# Shaping a minibinder against dephospho-CoA kinase

A phenylalanine near the end of a helix offers its ring to the binder at this site on dephospho-CoA kinase from Alphaproteobacteria. Around it lies a mostly helical surface of nonpolar patches, polar side chains and charges. The binder is a 69-residue minibinder. Every structure and binding outcome here is computed, and none has been measured.

Target sequence: MLIAVCGLAGAGKTTTLEILERLGEGARIYVGSFVTAEVARRGMAATPQNERLVREELRAFGGMAVLAQLAFPTINGIISAGRNALVDAIYCVEEYQFYLERCDRVVRIAVETAKPERERRLAVRALRPLDADALTKRDEFEMSNLGLAGVMAAAEHRIINDGSLDDLERALLRIIDSLRA

Starting binder: GKTLRQIIIEEIIKELEDILLFFADKFAKILMKGVGNETEEDNELYEILYFLIEKIYQIIEFLKSILRQ

The two are predicted to dock like this:
Amino acid sequence: MLIAVCGLAGAGKTTTLEILERLGEGARIYVGSFVTAEVARRGMAATPQNERLVREELRAFGGMAVLAQLAFPTINGIISAGRNALVDAIYCVEEYQFYLERCDRVVRIAVETAKPERERRLAVRALRPLDADALTKRDEFEMSNLGLAGVMAAAEHRIINDGSLDDLERALLRIIDSLRA
Amino acid sequence: GKTLRQIIIEEIIKELEDILLFFADKFAKILMKGVGNETEEDNELYEILYFLIEKIYQIIEFLKSILRQ
Repeated sequence: MLIAVCGLAGAGKTTTLEILERLGEGARIYVGSFVTAEVARRGMAATPQNERLVREELRAFGGMAVLAQLAFPTINGIISAGRNALVDAIYCVEEYQFYLERCDRVVRIAVETAKPERERRLAVRALRPLDADALTKRDEFEMSNLGLAGVMAAAEHRIINDGSLDDLERALLRIIDSLRA
Repeated sequence: GKTLRQIIIEEIIKELEDILLFFADKFAKILMKGVGNETEEDNELYEILYFLIEKIYQIIEFLKSILRQ
């Protein structure tokens, strides 16, 4: 099946899928890699601002599901090999609908973390740090302009990731058990 | 139900979506080679595929707009 995370920056989407991969639940695909590859190909600095610009430009040229389309051959390869595809991430309804049309089962895990904690995590990360003002603008764009709020609200599963890694793993084990039932 | 016109347009959209995915796969493979690993042929194909994906997407959106009328 396709298991996708959805959530705001700093919510723990990557960590969620790293745990699932370590538990043997599938292979990860980072859909944002197509954005970072295009930024690098253009010779642009790897900043959140340039990533946002390129992401918006890719969506203008190929539609709101273009990143999902770029990732899909890899996703389909994982699923055809009998593994779950662990997709980081779904940001809009068009990406979710694209996957639904082409995969037998698509499950969304909404990962939520309070904004002060997300700010703290993003300010100290080694790669592509975000300041609080940039985070506010990104949250507004994703929730409102991309419709991420609706994608998260309709997610089949939800995790509040405000605690420890052990708390997150326990929540994921409960979700995994429900998917097997 | 659907009219014959609707059925034909929907079939055309599906075929175009499959062609778009074929080009998207080739485009994605070039992107994932990484800076410094792309050949001159890769760069030429990138430009061709970018143009084709954009035009096919525009045609698909036009056909979808016809179905909404």

At the start, the binder's first helix lies across target Phe34, Gln69 and Leu70, while its second meets that phenylalanine, Phe61. The loop between them reaches target Ala40 and Arg41. Each variant is made from the best design so far and compared with it, and only improvements are carried forward.

## F27P

Does F27P damage binding to the target?

Prediction: It does; modelled binding suffers greatly. Binder Phe27, in the first helix, rests against target Phe61 and Leu70, but with proline the complex cannot be modelled reliably. Proline removes the aromatic ring and lacks the backbone NH that a helix uses for hydrogen bonding, so both packing and fold may be disturbed.

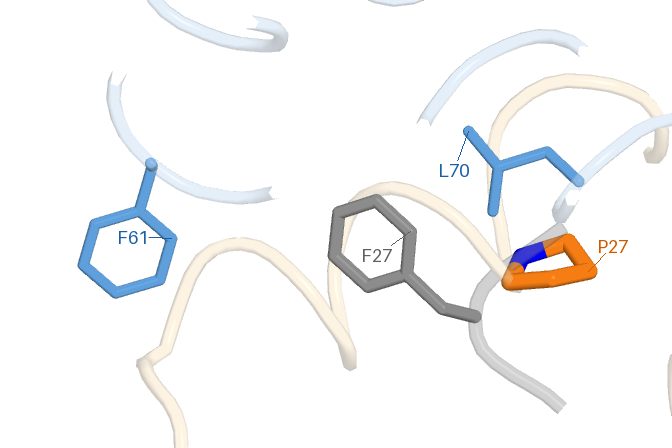
F27P beside target Phe61 and Leu70, with the old side chain in gray, the new one in orange and target residues in blue. These views use one predicted model apiece and draw its polar contacts as dashes; a bond that most other predictions lack is treated as absent in the text.

## E54D

Does the E54D variant show enhanced affinity over the best design so far?

Prediction: No, computed affinity is diminished. Binder Glu54, in the second helix, lies against target Phe61, and so does aspartate. The replacement keeps the charge and shortens the side chain by one carbon, but the contacts do not explain the loss.

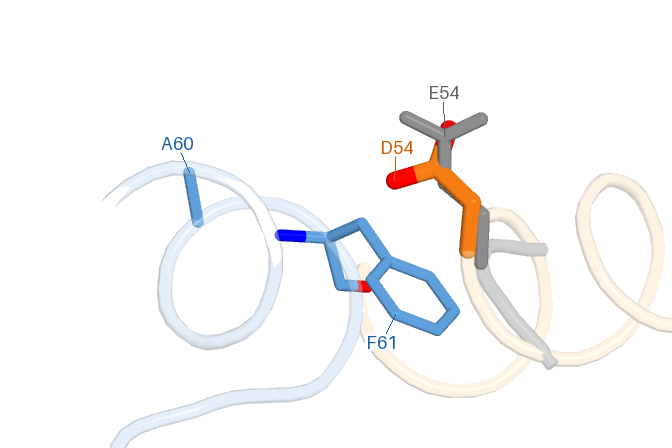
E54D beside target Ala60 and Phe61.

## V35R and Y50H

Could V35R with Y50H cost the binder some of its grip?

Prediction: Yes, the modelled grip loosens. In the binder's loop, Arg35 keeps valine's contact with target Ala40 and adds a hydrogen bond to its backbone. In the second helix, His50 still meets target Phe61. Target Arg41 loses its links to binder Glu38 and Asn43 and bonds to Tyr46 instead. Histidine's smaller, more polar ring may suit Phe61 less well, though either replacement could be responsible.

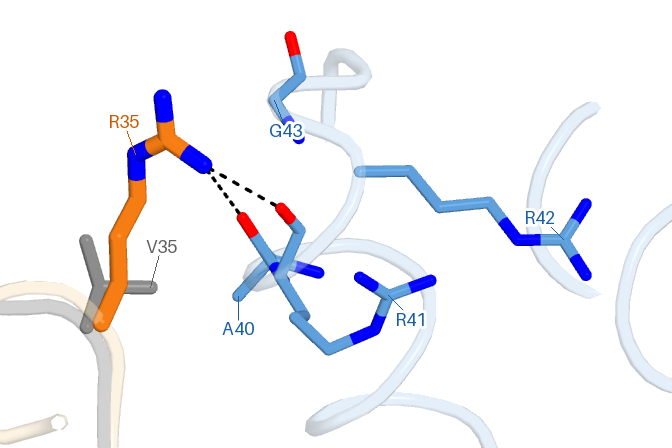
V35R beside target Ala40, Arg41, Arg42 and Gly43.

## Y50V

Does Y50V reduce how well the binder holds onto the target?

Prediction: Yes, the expected hold is reduced. Binder Tyr50 presses against target Phe61, which valine hardly reaches. A new contact between binder Phe27 and target Leu58 does not compensate. A large aromatic side chain probably covers Phe61 better, and valine is also less suited to a helix.

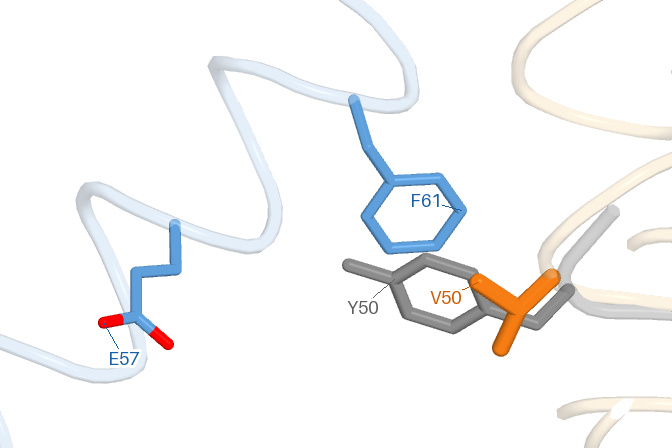
Y50V beside target Glu57 and Phe61.

## E38Q

Is binding damaged by E38Q?

Prediction: It isn't; modelled binding improves, and E38Q is carried forward. Binder Glu38, in the loop, lies against target Arg41 and forms a salt bridge with it, whereas glutamine makes a hydrogen bond. Binder Phe27 also loses contact with target Phe61. The target has its own Glu38 one helical turn from Arg41, so a neutral partner may fit better here, although the contacts alone do not establish why.

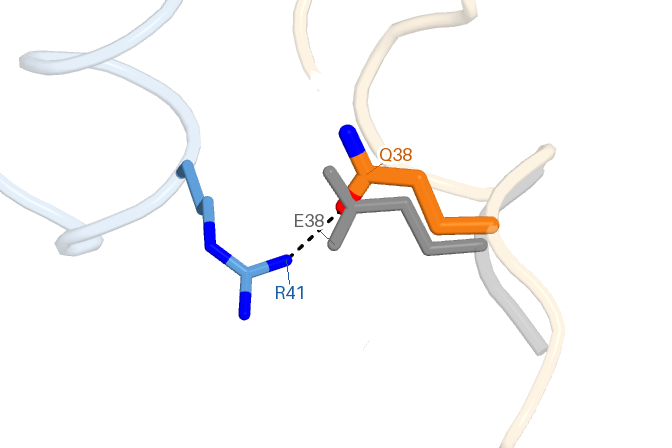
E38Q beside target Arg41.

## A24L

Does A24L enhance affinity over the design carrying E38Q?

Prediction: No, computed affinity is comparable, so alanine stays. Binder Ala24, in the first helix, touches target Gln69, while leucine also reaches Val66 and Leu70. Binder Phe27 trades target Leu70 for Phe61, and binder Leu31 loses target Phe34. Such shifts may offset the added packing.

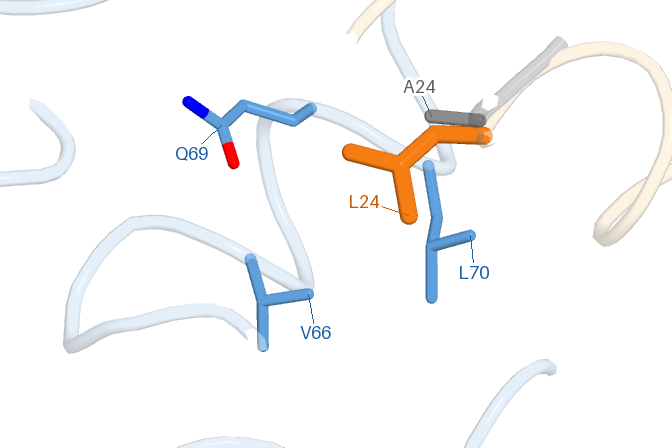
A24L beside target Val66, Gln69 and Leu70.

## L20K

Could L20K cost the binder some of its grip?

Prediction: No, the modelled grip tightens, and L20K joins E38Q. Binder Leu20, in the first helix, only grazes target Gln69. Lysine lies against target Gly62 and forms hydrogen bonds with its backbone and with Gln69. Its long chain and amino tip appear well matched to these polar groups. Binder Glu17 also no longer sits close to target Glu101, which may ease repulsion.

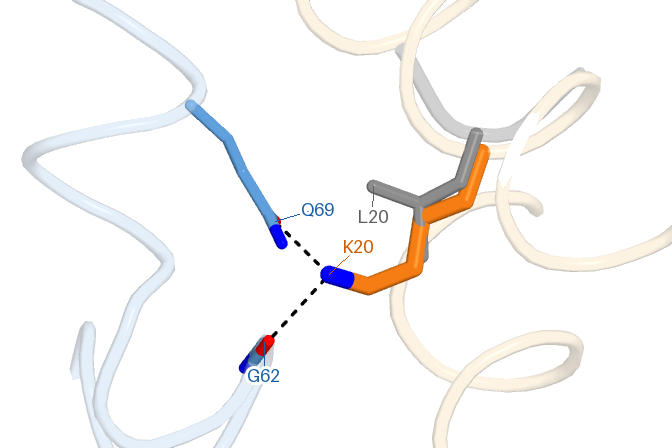
L20K beside target Gly62 and Gln69.

## L31I and Y57H

Do L31I and Y57H together reduce the binder's hold?

Prediction: No, the expected hold is about the same, and neither is kept. In the first helix, binder Ile31 retains leucine's contacts with target Phe34 and Glu38 but loses Ala37 and Arg41. In the second, binder His57 retains tyrosine's contacts with target Gly62 and Gly63 but loses Phe61. Binder Tyr46 gains contact with target Glu38 and takes over hydrogen bonding to Arg41 from binder Gln38 and Asn43, perhaps compensating.

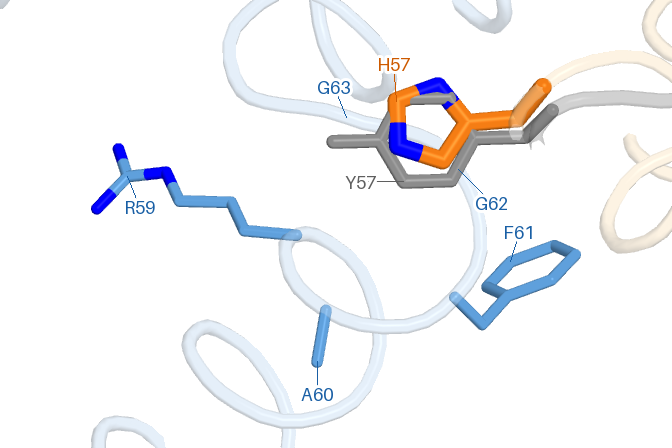
Y57H beside target Phe61, Gly62 and Gly63.

## E54T and Y57N

Does pairing E54T with Y57N damage binding?

Prediction: It does; modelled binding suffers. Binder Thr54 scarcely reaches target Phe61, where glutamate makes contact. Binder Asn57 keeps only target Gly62, losing Phe61 and Gly63. The shorter side chains probably leave this patch less covered, but their effects cannot be separated.

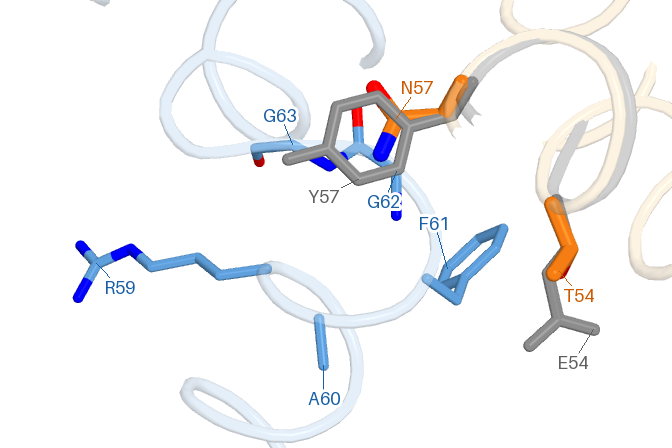
E54T and Y57N beside target Phe61, Gly62 and Gly63.

## L31W and Y50V

Does the variant with L31W and Y50V show enhanced affinity?

Prediction: No, computed affinity is greatly diminished, and no dependable bound arrangement emerges. Binder Leu31 fits among target Phe34, Ala37, Glu38 and Arg41, where tryptophan may be too bulky. Y50V removes a ring from beside target Phe61 and is unfavorable alone in the starting design, so tryptophan cannot take all the blame.

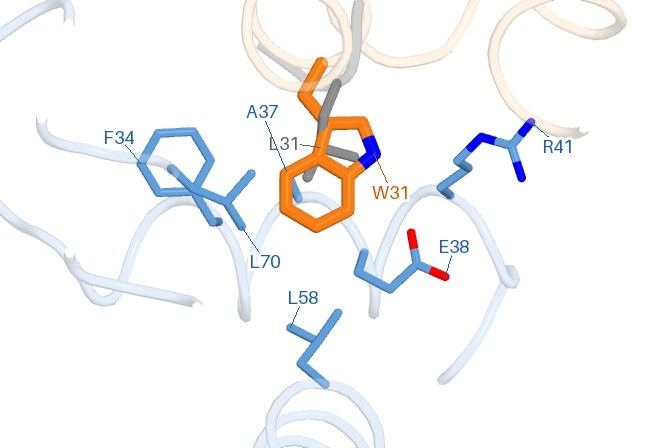
L31W among target Phe34, Ala37, Glu38 and Arg41.

## V35A

Could V35A loosen the binder's grip?

Prediction: No, the modelled grip stays much as before, and valine remains. Alanine preserves the loop's contact with target Ala40, suggesting that a small side chain is enough. Elsewhere, binder Leu31 loses some packing while binder Gln38 and Tyr46 gain some.

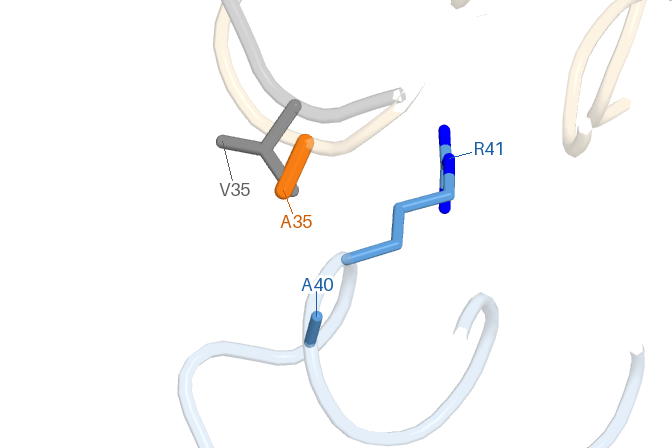
V35A beside target Ala40 and Arg41.

## A24L and D25S

Does A24L with D25S reduce how well the binder holds on?

Prediction: No, the expected hold becomes firmer, and both are carried forward. Binder Ala24 only brushes target Gln69 and Leu70, whereas leucine settles against both and Val66. Binder Ser25 largely gives up aspartate's contact with target Pro73, and binder Leu31 keeps only target Glu38. Leucine plausibly fills a mostly nonpolar patch, yet it makes the same contacts without benefit in the earlier variant. The gain may therefore depend on Ser25, or on Lys20 now being present.

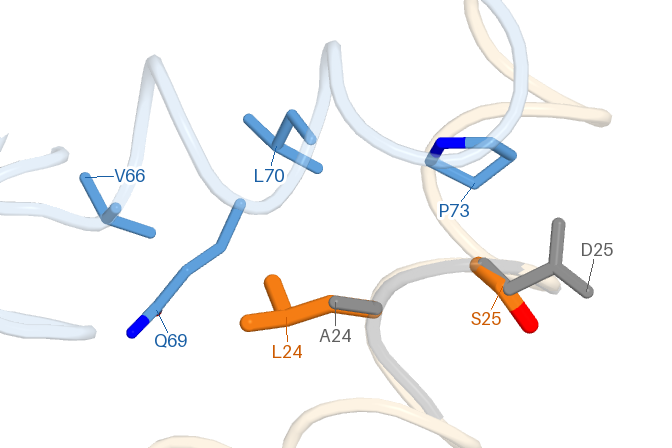
A24L and D25S beside target Val66, Gln69, Leu70 and Pro73.

## L24K and Y57R

Do L24K and Y57R damage binding?

Prediction: They do; modelled binding suffers severely, leaving the binder's placement uncertain. Lysine would put a charge where binder Leu24 meets target Val66 and Leu70. Arginine would replace the flat ring of binder Tyr57 over target Gly62 and Gly63. Burying a charge is a likely cost, but neither replacement is tested alone.

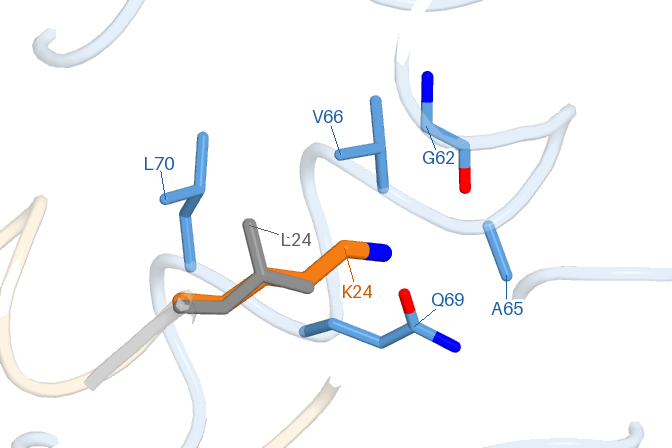
L24K laid onto the earlier design's pose, beside target Val66, Gln69 and Leu70.

## E54R

Does E54R enhance affinity over the best design so far?

Prediction: No, computed affinity is comparable, and glutamate stays. Binder Glu54 by now has little contact with target Phe61, while arginine rests against it. Since reversing the charge is tolerated here and aspartate fares worse in the starting design, length may matter more than charge.

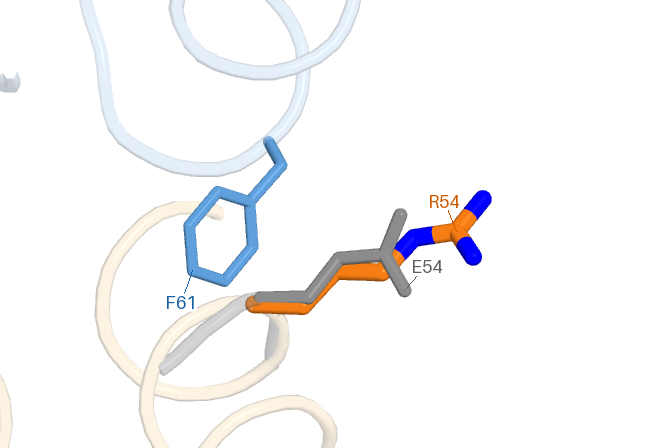
E54R beside target Phe61.

## D18L and L31M

Could D18L with L31M cost the binder some grip?

Prediction: No, the modelled grip is about unchanged, and neither is kept. Leucine at binder position 18, in the first helix, gives up aspartate's salt bridge with target Arg102. Binder Met31 meets target Phe34 and Leu70 instead of Glu38, which also loses its packing with binder Tyr46. New nonpolar contact may balance these losses, or both replacements may matter little.

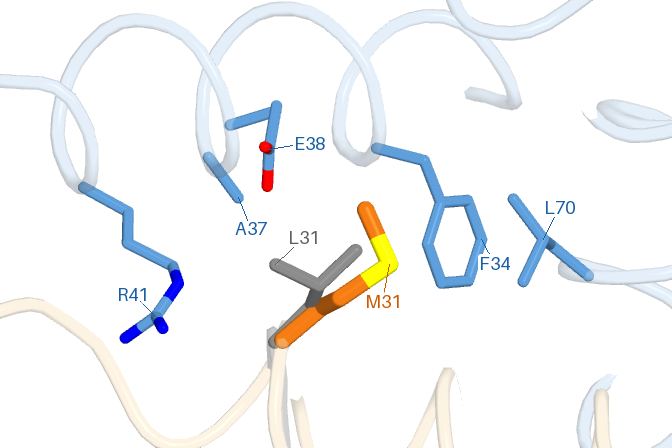
L31M among target Phe34, Glu38 and Leu70.

## L24K and Y57D

Does L24K with Y57D reduce the binder's hold?

Prediction: Yes, the expected hold is sharply reduced, and no trustworthy complex is found. The binder again gives up the leucine against target Val66 and Leu70 and the ring over Gly62 and Gly63. A similar result with either charge at position 57 points toward the shared Lys24, although losing Tyr57 could hurt in both variants.

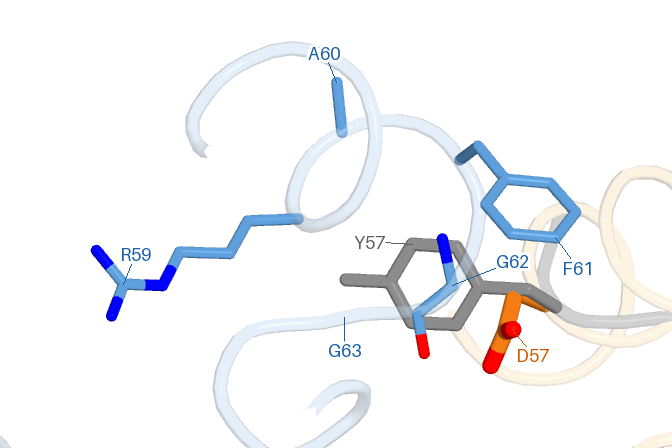
Y57D laid onto the earlier design's pose, beside target Phe61, Gly62 and Gly63.

## The resulting design

The best design overall carries L20K, A24L, D25S and E38Q. It is predicted to bind far better than the start, and its interface is modelled with confidence.

Final binder: GKTLRQIIIEEIIKELEDIKLFFLSKFAKILMKGVGNQTEEDNELYEILYFLIEKIYQIIEFLKSILRQ

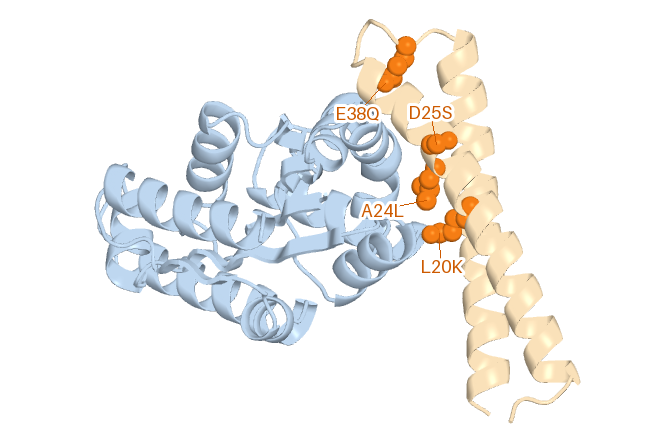
The final complex, with the target in pale blue, the binder in pale orange and side chains that differ from the start as orange spheres.

## What does this target want from a binder?

The predictions favor large nonpolar side chains around target Phe61, supplied by binder Phe27, Tyr50 and Ile53, with a ring at position 57 over the neighboring glycines. Along the first helix, binder Leu21, Leu24, Ala28 and Met32 cover target Phe34, Val66, Gln69, Leu70 and Phe98. The gain with Leu24 appears only in the company of Ser25 and Lys20.

At the polar spots, they favor hydrogen bonds: lysine at binder position 20 for target Gly62 and Gln69, and neutral glutamine at 38 for target Arg41, supported by binder Asn43 and Tyr46. Binder positions 18, 31, 35 and 54 tolerate some change.

They disfavor proline at binder position 27, valine at 50 and aspartate at 54. On the less certain evidence of paired replacements, they also argue against lysine at 24, tryptophan at 31, and small polar or charged side chains at 57.